# Editing an antibody Fv against an Achromobacter helix-turn-helix protein

The target is helix-turn-helix domain protein 2 from Achromobacter.

Target sequence: MPPETKKRLELFAGRLRAARKGRGWTQARLATVASLGISTVRAIEHGEPSTSIGSYLAVLWALDLDSGIDQLVPADLAAASIGSTPIDTNF

Starting Fv, numbered sequentially along each chain: VH: EVQLVESGGGLVQPGGSLRLSCAASGFTILDYIMHWVRQAPGKGLEWVASINAEYGATSYADSVKGRFTISADTSKNTAYLQMNSLRAEDTAVYYCARQEEYEGPDGETVYSFLYWGQGTLVTVSS VL: DIQMTQSPSSLSASVGDRVTITCRASQSVFNFLAWYQQKPGKAPKLLIYSASSLESGVPSRFSGSRSGTDFTLTISSLQPEDFATYYCQQDLRRYTFGQGTKVEIK

Computed backbone of the complex, before any changes:
């Protein structure tokens, strides 16, 4: 895993933990709301890269933070790709 | 004795601003999540905003995002609702409430509003 | 977002009647549902938390139940002090309230 990706994931996991604590929630409450196992919530809050994106999105939904995903890959990039130079997918 | 006392309501013109206060006694607001809930005349209850003063975490209903700001001053044991760009539909009685933690029958943590203030009326009218 | 739909919007009843109020969630909220009573000019009063658990000091004639996304508040024998408006509220996220059910004297 690229070093920059690992660092971003660790910071993201820390912010997820802070958001849960800001709601006064236990990890067990977050697991229930997200329909996940508590071990999966713990893995997400440690930034485990093998945990599915679906599980991360479920946690974001539970914390009322999932709308930001819509901005990660803007819809205008998809529209631009249809009628213009393709996005380089060889990252 | 747990008490919540709202103040700062009044008559304001559309586009105006108003700051509501919720003075708490009998507990420290640093230890609890505080909420604002409003009720338009003759209508039901609408949750508006919440704050966890310990973490500075806030959350807002879509109807008020970008216009209202909830805050807390733990030295005065008071929560605030700064209301900007007020509209006629913001006319309501505004309650503050303290979030209570309960254990459900399956051992789950659940939250409800046990303690409420008396409410303060905000009227947005020309 | 999670919508809470109460029915009926209002009802008329006599002292001693059994009263049933329903609340439907637009998606599963598990047991994260509370019931409140509100009298004119007063703040809401918590009756039931976690769908069926009675708050301390609330009379046992009040009860709550859940079947899937449908929640029911029952008053087994209506008393004069029970004429009020009743609200359900989900606690899954953003604390959405139902529109209320007004219980009036017949």

Every structure and binding outcome here is a computational prediction, not an assay result.

## Heavy-chain E108V

E108V, in CDR-H3, is expected to help. The starting design has no reliable modelled placement on the target, while the mutant settles with V108 against the target's R29. A small hydrophobic side chain may suit the carbon stretch of that arginine, though there are no earlier contacts to compare. This mutant becomes the baseline.

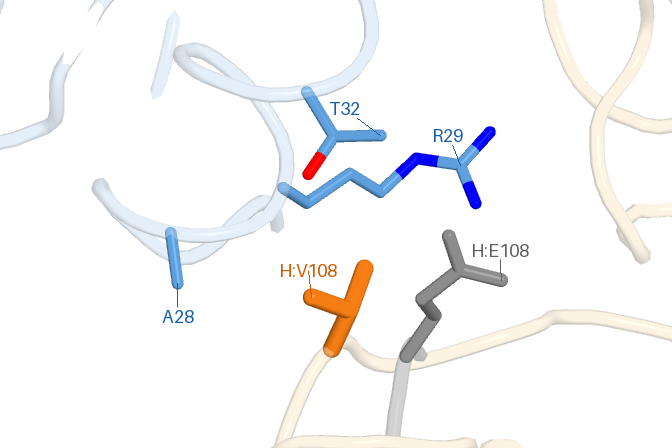
Heavy-chain E108V near target A28, R29 and T32, with the old side chain gray, the new one orange and target residues blue. These views use one predicted model apiece and draw its polar contacts as dashes; only those that persist from model to model count as bonds in the text.

## Heavy-chain Y111D

Y111D, also in CDR-H3, is expected to make little difference. The tyrosine hydrogen-bonds to the backbone of target G24 and rests against W25 and R29. Aspartate trades all that for a salt bridge with R29. Elsewhere, light-chain F32 reaches target V33, while heavy-chain N52 and T109 lose hydrogen bonds. Gains and losses seem to cancel, and the baseline stays.

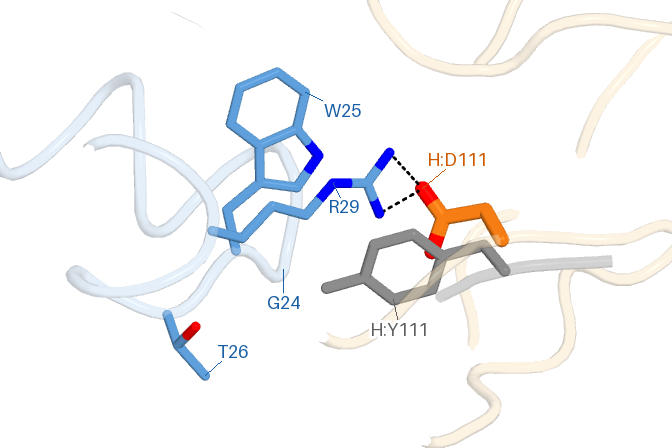
Heavy-chain Y111D with target G24, W25, T26 and R29.

## Heavy-chain I33K + Y111A, light-chain R94K

Together these edits are expected to hurt badly, and the Fv can no longer be placed reliably. In the baseline, I33 in CDR-H1 touches target R23, Y111 lies against target W25 and R29, and R94 in CDR-L3 forms a salt bridge with target D64. Lysine at 33 might repel R23, alanine removes a ring, and lysine at 94 keeps the charge but changes its geometry. Any could contribute, and none is kept.

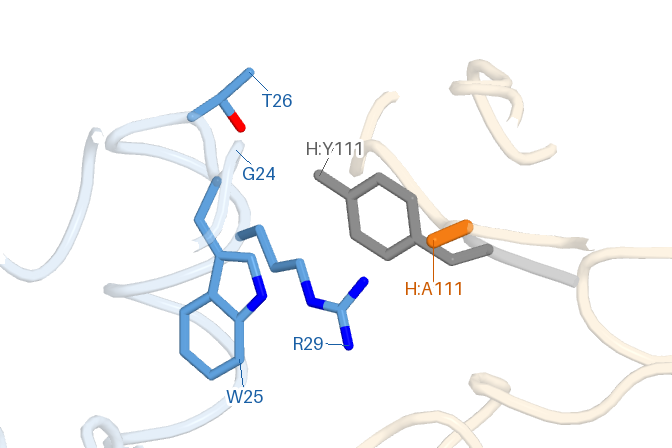
Heavy-chain Y111A with target G24, W25, T26 and R29.

## Heavy-chain Y55Q + V108T

This pair is also expected to hurt severely, leaving no dependable binding arrangement. In the baseline, Y55 in CDR-H2 covers target K21 and G22, and V108 meets target R29. Both replacements are more polar, so lost hydrophobic contact is a plausible cause, though their shares cannot be separated. The baseline stands.

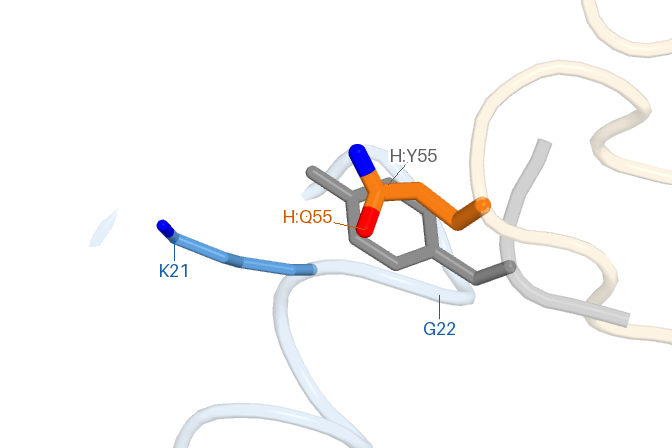
Heavy-chain Y55Q beside target K21 and G22.

## Heavy-chain A57F + Y111F

The two phenylalanines are expected to help. In CDR-H2, A57 touches only target G22, whereas F57 extends to A19. F111 stays against target W25 and R29 but lacks the tyrosine's hydrogen bond to G24. Heavy-chain N52 also loses its bond to target K21, and light-chain D91 its salt bridge with target R29. Broader coverage of the helix may outweigh those losses, but neither edit is tested alone. Both enter the baseline.

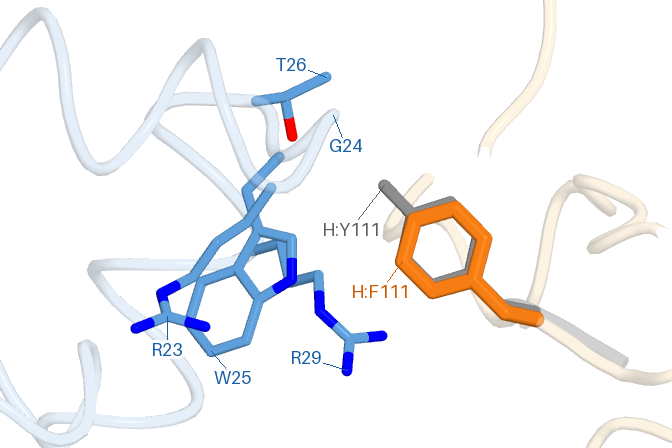
Heavy-chain Y111F with target R23, G24, W25, T26 and R29.

## Heavy-chain T109S, light-chain L92F

Here the edits are expected to help again. In CDR-H3, S109 keeps the bond that threonine makes through its backbone to target R29. In CDR-L3, L92 touches target V33, and the larger F92 reaches W61 too, a natural partner for an aromatic ring. The salt bridge between light-chain D91 and target R29 also returns. The gain belongs to the pair, and both carry forward.

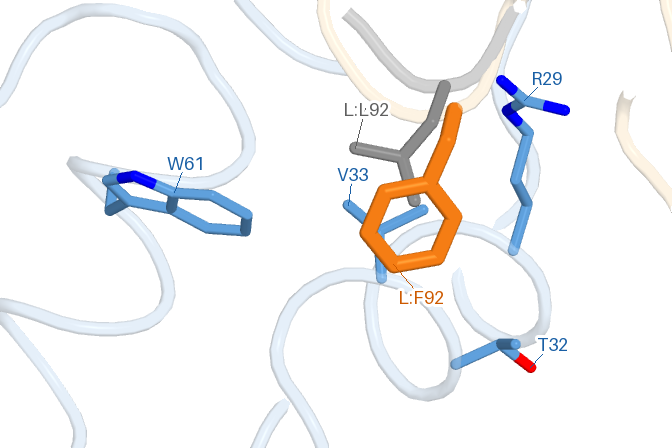
Light-chain L92F with target R29, T32, V33 and W61.

## Light-chain D91Y

On its own, this CDR-L3 edit is expected to hurt a great deal. Tyrosine keeps the backbone hydrogen bond to target R29 but cannot form aspartate's salt bridge. The Fv shifts, pulling heavy-chain V108 and S109 off R29 and F111 off target W25. New heavy-chain contacts with target A18, K21 and R29 do not compensate. A negative charge here probably helps hold the arrangement together, and the baseline keeps D91.

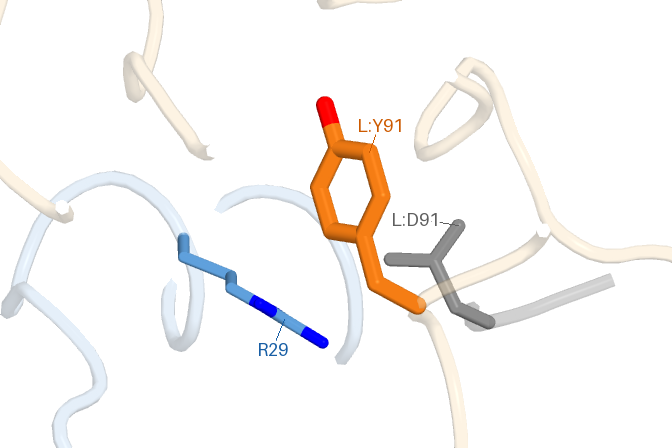
Light-chain D91Y beside target R29.

## Heavy-chain F57Y + F111H, light-chain Q27R

This combination is expected to help. Y57 stays against target G22 and R23 but leaves A19. H111 replaces phenylalanine's contacts with target W25 and R29 by hydrogen bonds to R29 and the G24 backbone. In CDR-L1, Q27 only grazes target W61, while the longer R27 lies against it.

Heavy-chain G107 and S109 also gain hydrogen bonds to target T26 and G24 respectively, and V108 reaches target A28. CDR-H3 appears to fit this target loop more closely, although no single edit can take the credit. This is the new baseline.

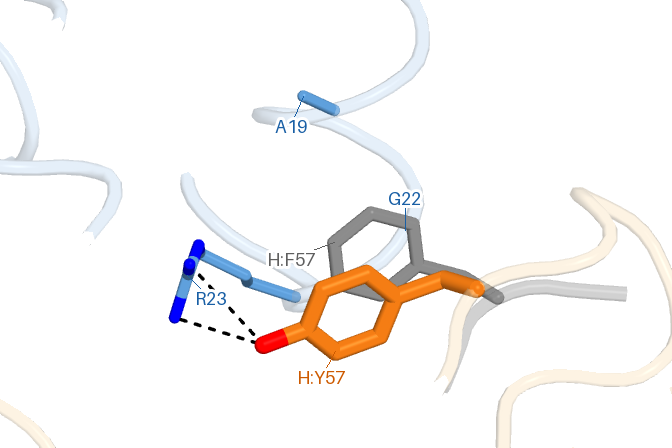
Heavy-chain F57Y with target A19, G22 and R23.

## Heavy-chain Y57F

Restoring phenylalanine is expected to leave binding about the same. Either ring sits against target G22 and R23, so the hydroxyl seems dispensable. That suggests the previous gain owes more to heavy-chain H111, light-chain R27 or both. The baseline retains Y57.

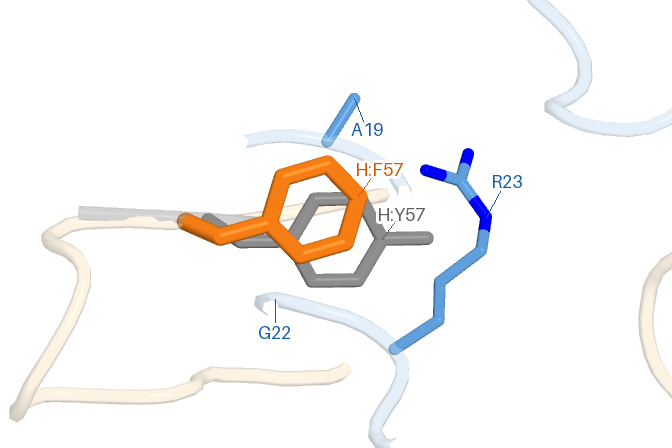
Heavy-chain Y57F with target A19, G22 and R23.

## Heavy-chain H111D, light-chain R27Q

These edits are expected to hurt. D111 swaps histidine's hydrogen bonds for a salt bridge with target R29, and Q27 largely withdraws from target W61. Heavy-chain S109 loses its bond to target G24, although heavy-chain E101 now touches that residue. Either edit could be responsible, and both are dropped.

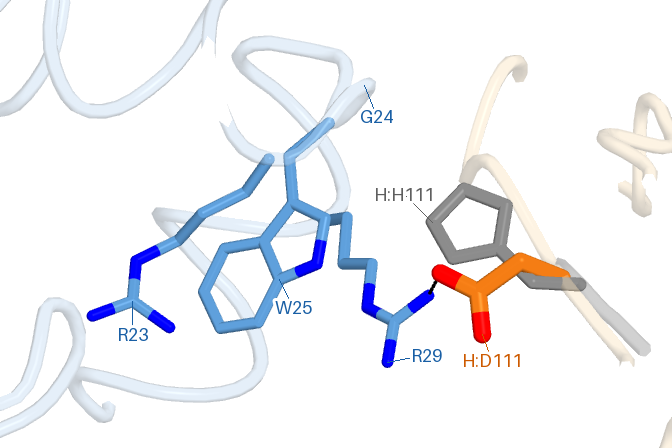
Heavy-chain H111D with target R23, G24, W25 and R29.

## Heavy-chain H111D, light-chain D91Y

The resulting mutant is expected to hurt binding. The salt bridge to target R29 effectively moves from light-chain 91 to heavy-chain 111, at the cost of histidine's hydrogen bonds. Y91 keeps its backbone bond and leans against R29, while heavy-chain S109 reaches target W25 and light-chain F32 reaches target V33. The drop is smaller than for D91Y alone, perhaps because R29 still has an acidic partner, but the baselines differ. Neither edit is kept.

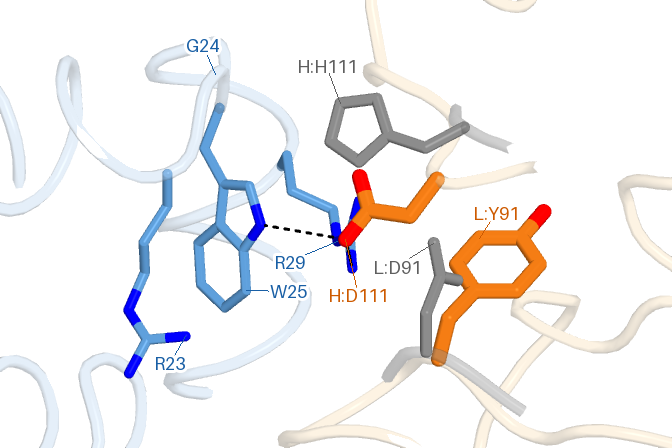
Heavy-chain H111D and light-chain D91Y with target R23, G24, W25 and R29.

## Heavy-chain G56S + H111D

G56S with H111D is expected to hurt as well. Position 56, in CDR-H2, makes no lasting target contact either way. D111 again pairs with target R29 and gives up the G24 bond, which heavy-chain S109 also loses. Light-chain F32 and R93 lose close contact with target T32 and D64 respectively.

Every mutant replacing H111 with aspartate fares worse, which suggests histidine fits better here, though each carries another edit. Aspartate's earlier tie was against tyrosine, in a different design. The baseline is unchanged.

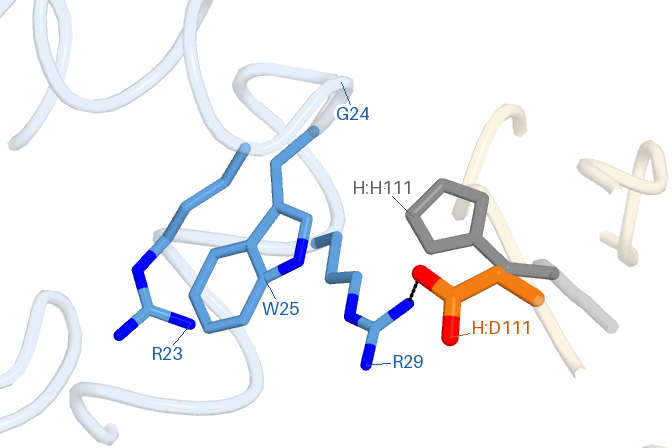
Heavy-chain H111D with target R23, G24, W25 and R29.

## Heavy-chain A53P + Y57F

Little change is expected from this CDR-H2 pair. Neither alanine nor proline at 53 consistently touches the target. The ring at 57 keeps target G22 and trades R23 for A19. The loop appears to tolerate both edits without benefit, so the baseline stays.

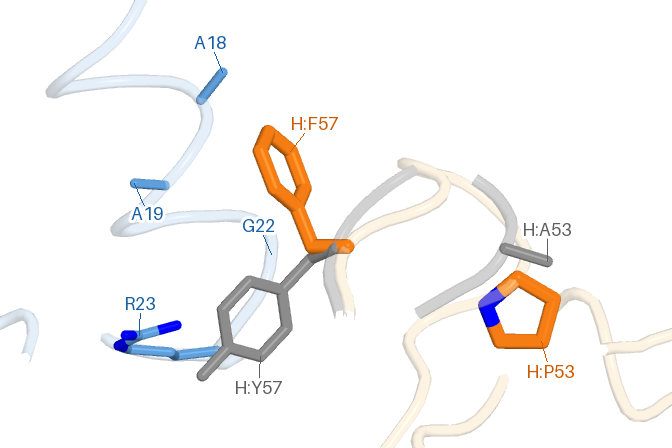
Heavy-chain Y57F and A53P with target A18, A19, G22 and R23.

## Heavy-chain Q99Y, light-chain F32D

Combined, these are expected to hurt heavily, and the Fv loses any well-defined placement. In the baseline, Q99 in CDR-H3 hydrogen-bonds to the backbone of target R23, and F32 in CDR-L1 rests against target R29 and T32. Tyrosine may be too bulky for the first role, and aspartate lacks the broad surface for the second. Their effects cannot be separated, and both are discarded.

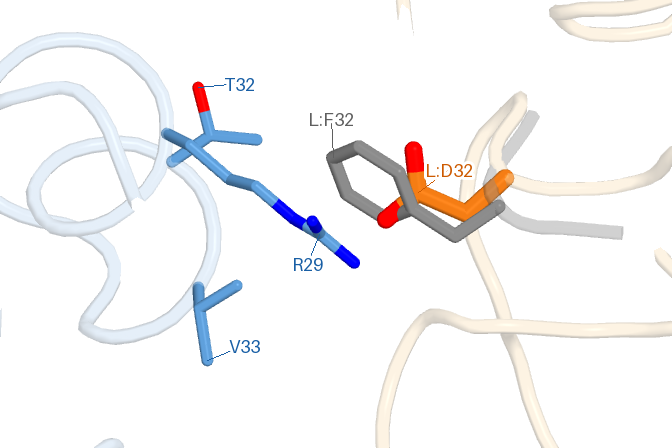
Light-chain F32D with target R29, T32 and V33.

## Heavy-chain S109Q, light-chain D91Q

The two glutamines are expected to hurt. Q109 preserves most of serine's contacts with target G24, T26 and R29, but its own backbone no longer bonds to T26. Q91 keeps its backbone bond to target R29 and loses the salt bridge. Heavy-chain G107, V108 and H111 also lose contacts with target T26, A28 and G24 respectively. Extra bulk at 109, lost charge at 91 or both may loosen the fit. The baseline holds.

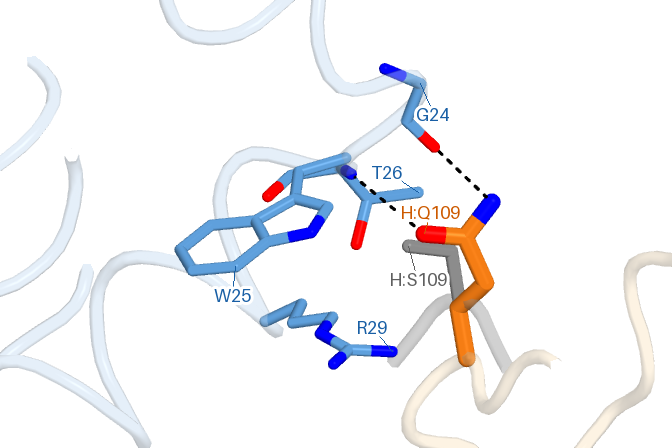
Heavy-chain S109Q with target G24, W25, T26 and R29.

## The resulting design

The best design carries heavy-chain A57Y + E108V + T109S + Y111H and light-chain Q27R + L92F. It is predicted to bind far better than the start, with a confidently modelled interface.

Final Fv: VH: EVQLVESGGGLVQPGGSLRLSCAASGFTILDYIMHWVRQAPGKGLEWVASINAEYGYTSYADSVKGRFTISADTSKNTAYLQMNSLRAEDTAVYYCARQEEYEGPDGVSVHSFLYWGQGTLVTVSS VL: DIQMTQSPSSLSASVGDRVTITCRASRSVFNFLAWYQQKPGKAPKLLIYSASSLESGVPSRFSGSRSGTDFTLTISSLQPEDFATYYCQQDFRRYTFGQGTKVEIK

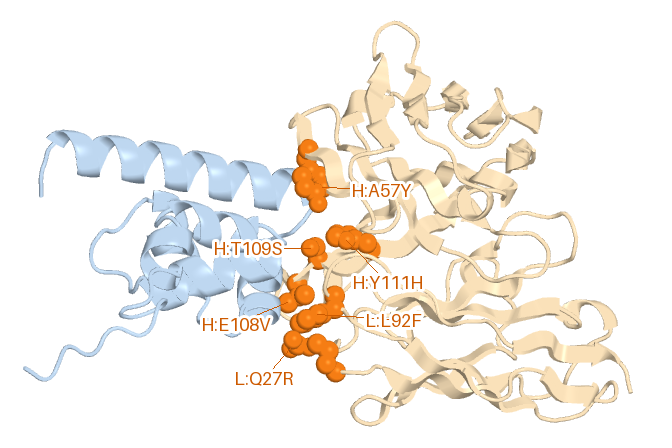
The whole final complex, with the target pale blue, the binder pale orange and side chains that differ from the start as orange spheres.

## What this target wants from a binder

The predictions favor surrounding target R29 with mixed chemistry: an acid at light-chain 91, an aromatic ring at light-chain 32, a small hydrophobic residue at heavy-chain 108 and a hydrogen-bonding histidine at heavy-chain 111. The target backbone from R23 to T26 takes hydrogen bonds from heavy-chain Q99, G107, S109 and H111.

On one side, the target helix around K21 to R23 suits heavy-chain aromatics at 55 and 57, where the latter can be tyrosine or phenylalanine, supported by I33 and N52. On the other, light-chain F30 covers target T32, F92 covers target V33 and W61, and R27 adds contact with W61. Light-chain R93 and R94 supply positive charge for the target's acidic patch at D64 and D66.

The clearest predicted penalty comes from replacing light-chain D91 with tyrosine. Evidence from combined edits also argues against swapping heavy-chain H111 for aspartate, enlarging heavy-chain Q99 or S109, and putting polar or charged residues in place of heavy-chain I33, Y55 and V108 or light-chain F32.